Designing a minibinder against a Vibrio transcription activator

The target is the effector binding domain of a bacterial transcription activator from Vibrio: MEPDIIHLPVMKFAGCREALDLHSGNLSEVQQAWYRFFHLDSGLLKHKVRNNQFWGVTSEIDSIPHTYMAGCQVAEYDLNLSTHGIETFETRAQQFARFEHRGHVDNMGETICQAFEWLKQSDFELEDTYILEMYDERCDSDYQESYVVELYFPVQHTNRG

The starting binder is: MKENSLGSQLGRARGIIKLSLAFLLVLILKIAIKNGEEVTAEDIREKWKEIKENFDEMMEKYE

Backbone model:
């Protein structure tokens, strides 16, 4: 599997963030983040970049606690988001290795394996900041074998001269 | 315009939640590698299977 190497501008996100307990293995915090996000009043986020597009965002590897945000990309922030439990996040303008998963959820492990193998053999290194995952209508399927998910790994070219 | 039903949104959320567990695998692997642990392709596949099975078991308790 080979990614697309793309440069993206600053991206603004708004959503619901939960602290993760990686030691418990429960991971119900991811479910809680998405549940909260999809129960938000649709009128709260007036500047979505794309209505049927959703994003998952991890915190930095060194963050304590680690967090997960379930949300969407916005062109600008609405007022009073915090009073509704909505948090914000911005990426840097930077390069990403964009990998694509196609298929059944059971095969995500193989997709992740191939992504890490590519990074290992590449001239890029994964930055320690965040990982983005994009979902759209291709994940609405009643056909569990046809999900499409885009994985955005922030990368920096090593030893660039 | 007609808003999607709550049941439809929750069904979509369940799919996205399962797929988003891949983030947690990636984060766990990054931490392991930074700590100097050896991580093989087989380790990744086994860990994903474990994460997904634990999540599926949790969801069955709410049906």

All structures and outcomes here are computed rather than measured, so experiments might show different effects on binding.

What happens if Ile28→Asn/Arg45→Tyr changes both binder helices at once? Computed binding goes down, and the starting design remains the template. Ile28 rests against the target's Leu22, and Arg45 forms a salt bridge with its Glu110. The variant has no reliable placement on the target, so its contacts are unknown, and neither mutation can be blamed alone.

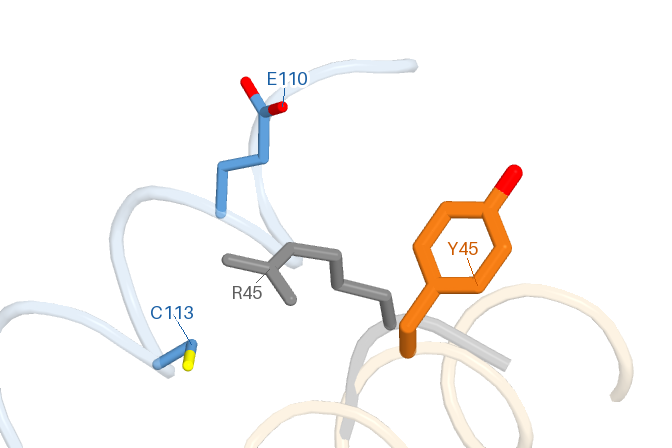
Arg45→Tyr is shown near Glu110 and Cys113, with the old side chain gray, the new one orange and the target's residues blue. These views use one predicted model apiece and draw its polar contacts as dashes; the text follows the consensus of the predictions, so the two can differ.

How does Ala22→Val/Val26→Ile fare in the first helix? It comes out ahead in the prediction and becomes the template. Val22 keeps alanine's contacts with the target's Met108 and Ile112 and also reaches Glu133. Ile26, like the valine before it, lies against the target's Ile112, Phe116, Ile131 and Phe153. Slightly larger side chains may fill this mostly hydrophobic surface better, though the credit belongs to the pair.

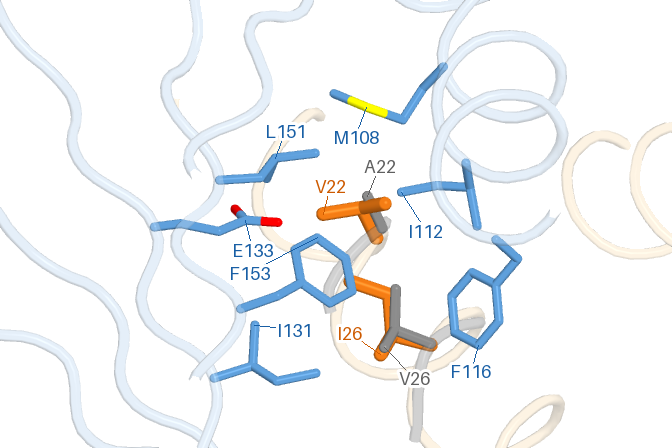
Ala22→Val/Val26→Ile is shown among target residues including Met108, Ile112, Phe116, Ile131, Glu133 and Phe153.

What about Ile44→Gly in the second helix? The result is a large predicted loss. Ile44 sits against the target's Gly109 and Cys113, while the variant cannot be positioned with confidence. Glycine offers no side chain and tends to destabilize helices, and either could contribute.

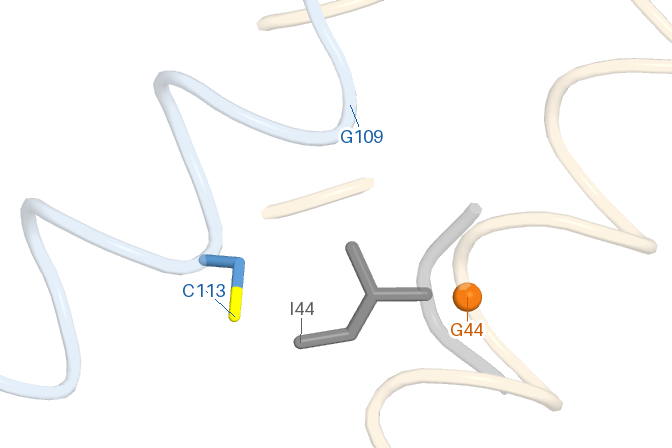
Ile44→Gly is shown near the target's Gly109 and Cys113, with the variant laid onto the earlier design's pose.

What does Lys18→Leu do in the first helix? It is expected to hurt. Lys18 only grazes the target's Val105, whereas leucine packs against it; elsewhere, the binder's Gln9 loses the target's Phe38. These contacts do not clearly explain the result, but they show that adding a hydrophobic contact need not improve a design.

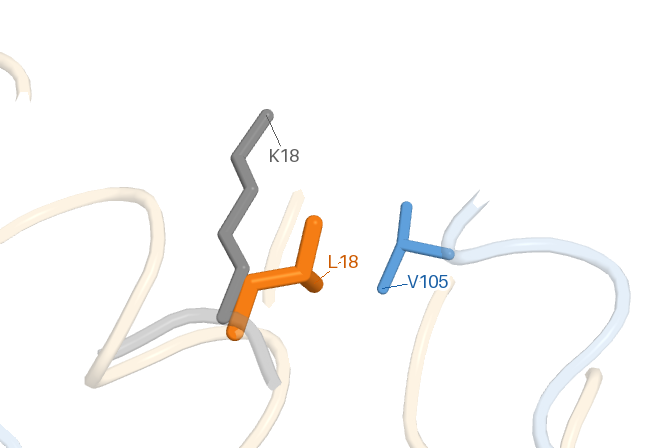
Lys18→Leu is shown beside the target's Val105.

And if Leu29→Phe puts an aromatic ring farther along that helix? The variant falls behind in the prediction. Both side chains touch the target's Phe116, so the ring finds no new partner. New hydrogen bonds elsewhere, from the binder's Arg12 to the target's Asn52 and from Lys30 to the backbone of the target's Glu127, leave the loss unexplained.

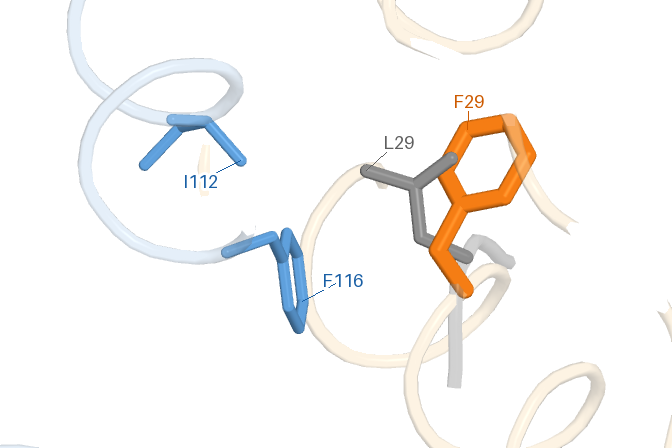
Leu29→Phe is shown with the target's Ile112 and Phe116.

How does a flexible chain, Leu29→Met, compare? Computed binding drops relative to the template. Methionine also meets the target's Phe116, but the binder's Ile31 loses the target's Ile61, and Trp48 loses its hydrogen bond to the backbone of the target's Val105. Both replacements are hydrophobic, which suggests that leucine's particular shape matters here.

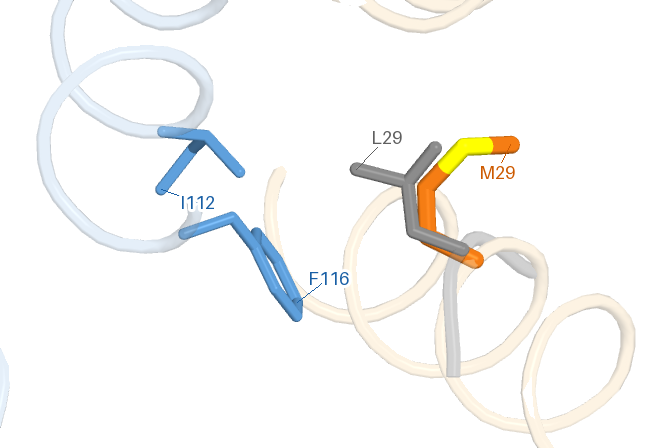
Leu29→Met is shown with the target's Ile112 and Phe116.

Where does Ile33→Phe/Phe55→His, a mutation in each helix, leave the design? It is a predicted loss. Position 33 contacts the target's Phe116 before and after. Phe55 brushes the target's Leu27, and His55 brushes its Gln31 instead, while the binder's Met58 loses contact with that same Leu27. Weaker packing there is a possible cause, but the two mutations cannot be separated.

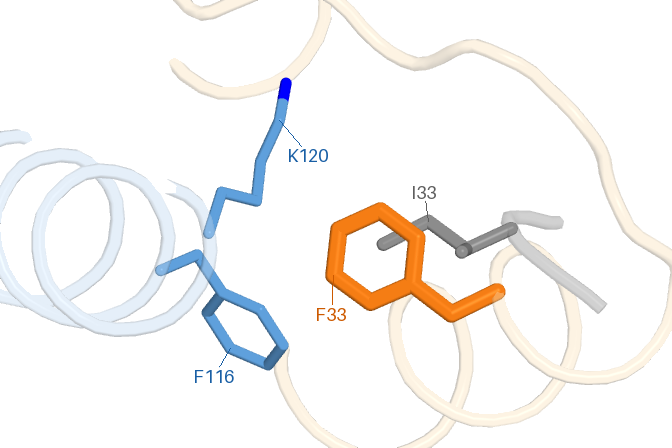
Ile33→Phe is shown near the target's Phe116 and Lys120.

What follows from Phe23→Ala, in the middle of the first helix? Computed binding goes up, and this variant is the new template. Phenylalanine touches the target's Thr58 and Tyr68; alanine keeps only Tyr68. Meanwhile, the binder's Leu24 gains the target's Leu20, Ile44 gains its Ile112, and Lys30 makes a hydrogen bond to the backbone of its Thr129. Removing the ring may let the whole binder settle more comfortably.

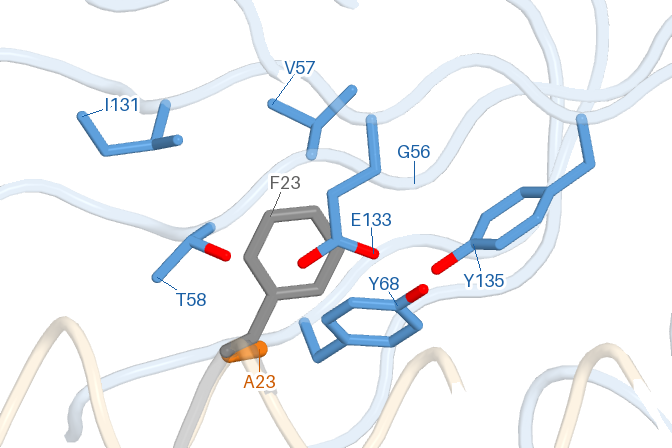
Phe23→Ala is shown among target residues including Thr58, Tyr68, Ile131 and Glu133.

What if Leu19→Arg introduces a charge one turn earlier? This is expected to hurt badly. Leu19 nestles among the target's Val105, Met108, Tyr135, Cys139, Tyr147 and Val149. Arginine keeps Val105, Tyr147 and Val149, but loses Met108 and Cys139, and trades packing on Tyr135 for a backbone hydrogen bond. The likely cost is a charge in a hydrophobic pocket, with no salt bridge to offset it.

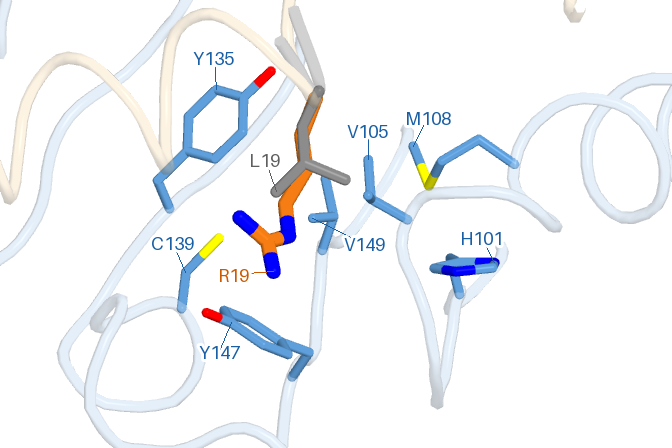
Leu19→Arg is shown with target residues including Val105, Met108, Tyr135, Cys139, Tyr147 and Val149.

What is the effect of Ile16→Val, a difference of one carbon in the first helix? The variant trails the template in the prediction. Isoleucine reaches the target's Trp34, Phe38, Phe54 and Tyr135, but valine retains only Trp34 and Tyr135. It appears too short to fill this aromatic cluster.

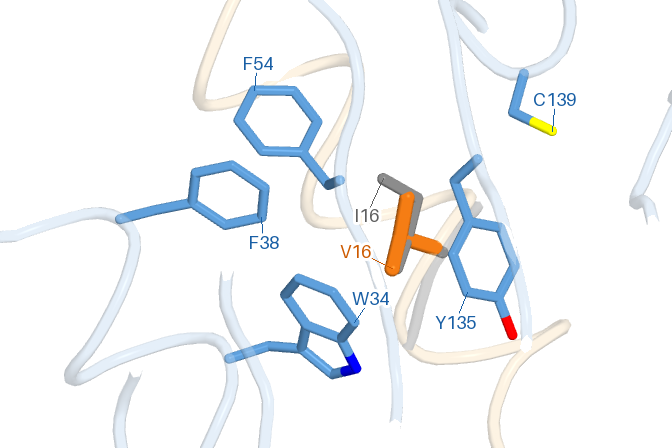
Ile16→Val is shown among the target's Trp34, Phe38, Phe54, Tyr135 and Cys139.

Back in the second helix, how does Ile44→Trp do? Computed binding falls sharply. Ile44 now lies against the target's Ile112 and Cys113, and the tryptophan variant yields no trustworthy arrangement of the complex. Together with the glycine result, this suggests a site that needs a side chain of moderate size.

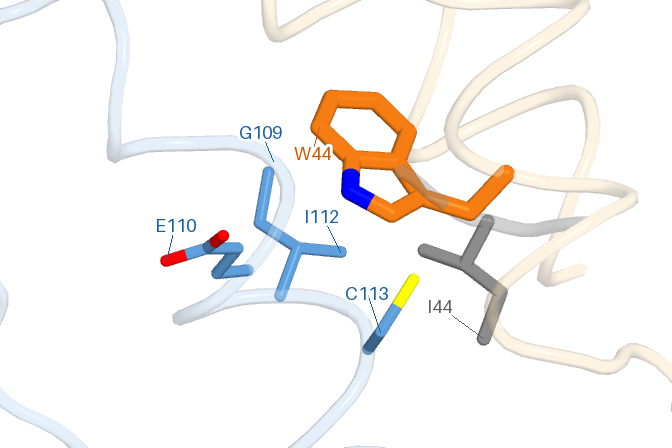
Ile44→Trp is shown near the target's Gly109, Glu110, Ile112 and Cys113.

What do two polar residues, Gly15→Glu/Val22→Thr, bring to the first helix? They bring a predicted loss. Gly15 hardly meets the target's Tyr147, while glutamate packs against it and forms a hydrogen bond. Thr22 keeps valine's contacts with the target's Met108 and Ile112 and adds a hydrogen bond to Glu133. However, the binder's Lys30 loses its bond to the target's Thr129, and Ile44 loses its Ile112 contact. The new bonds may not repay the cost of taking polar groups out of water, though neither mutation is tested alone.

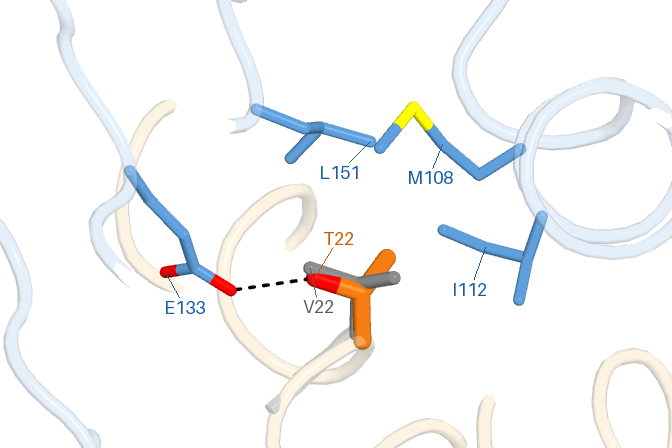
Val22→Thr is shown with the target's Met108, Ile112, Glu133 and Leu151.

Does Ile17→Phe, also in the first helix, make a difference? Computed binding stays about level, and the template is kept. Both residues lie against the target's Gln31 and Trp34, and the variant adds a backbone hydrogen bond to Gln31. This spot seems to accept a ring without rewarding it.

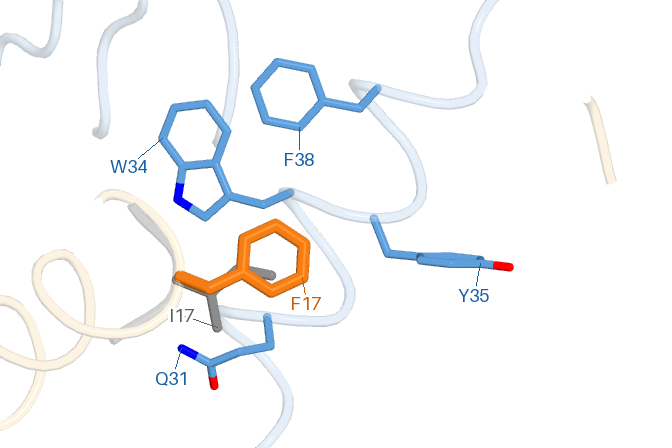
Ile17→Phe is shown beside the target's Gln31, Trp34, Tyr35 and Phe38.

What about Arg45→His in the second helix? The prediction is essentially a tie, so arginine stays. The salt bridge with the target's Glu110 gives way to a hydrogen bond, and histidine packs against both Glu110 and Cys113. These contacts apparently compensate, so the salt bridge itself seems dispensable.

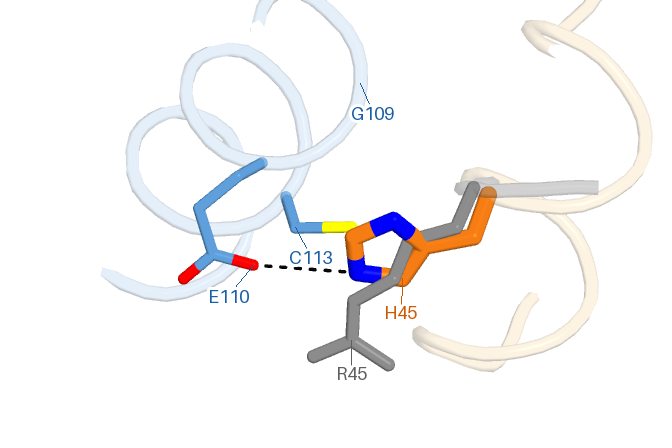
Arg45→His is shown near the target's Gly109, Glu110 and Cys113.

How does Leu21→His play out in the first helix? It is expected to help, and the variant becomes the template. Leucine touches the target's Leu27, whereas histidine touches its Val30. The binder's Val22 also regains the target's Glu133 and Tyr62 picks up its Tyr35, although Ile16 loses its Phe38 contact. Histidine makes no hydrogen bond to the target, so the gain may come from a small shift in overall packing.

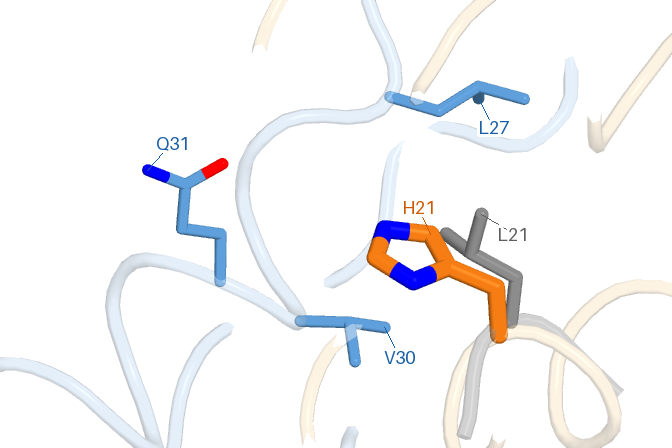
Leu21→His is shown beside the target's Leu27, Val30 and Gln31.

And what does Ile16→Met do? It comes out far behind in the prediction. Ile16 contacts the target's Trp34, Phe54 and Tyr135 in this template, but with methionine the binder's position is uncertain. Since valine also does worse, this site probably depends on isoleucine's combination of length and branching.

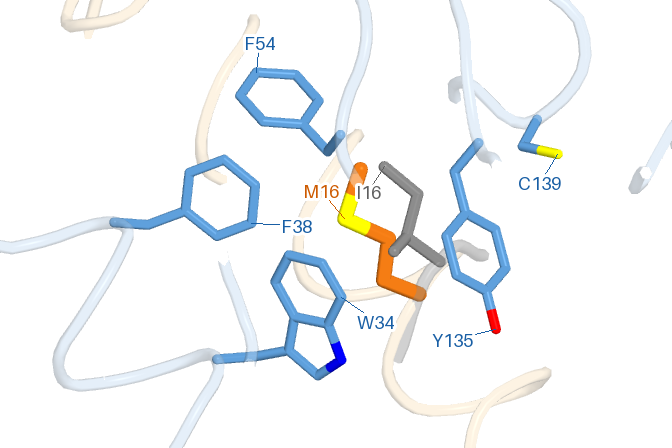
Ile16→Met is shown among the target's Trp34, Phe38, Phe54, Tyr135 and Cys139.

The best design carries Leu21→His/Ala22→Val/Phe23→Ala/Val26→Ile. It has a confidently modelled interface and is a large predicted gain over the start.

Its sequence is: MKENSLGSQLGRARGIIKLSHVALLILILKIAIKNGEEVTAEDIREKWKEIKENFDEMMEKYE

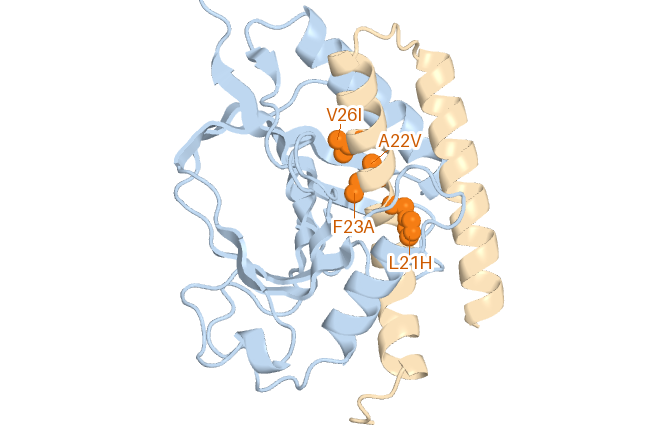
The final complex is shown with the target pale blue, the binder pale orange and the side chains that differ from the start as orange spheres.

What, then, does this target want? The predictions favor well-fitted hydrophobic side chains on the binder: isoleucine at 16 against the target's Trp34, Phe54 and Tyr135, leucine at 19 in the pocket lined by its Val105, Met108 and Val149, and isoleucine at 44 against its Ile112 and Cys113. They also favor Val22 and Ile26, as a pair, around the target's Ile112, leucine at 29 against its Phe116, a small residue at 23 beside its Tyr68, and histidine at 21 near its Val30. Position 17 tolerates isoleucine or phenylalanine, and 45 arginine or histidine. In the model, the binder's Lys34 and Lys52 add salt bridges to the target's Asp128 and Asp106, though neither is varied.

The predictions argue against arginine at 19, glycine or tryptophan at 44, valine or methionine at 16, phenylalanine or methionine at 29, and leucine at 18. Throughout, they favor the right size and shape over extra bulk or extra hydrogen bonds.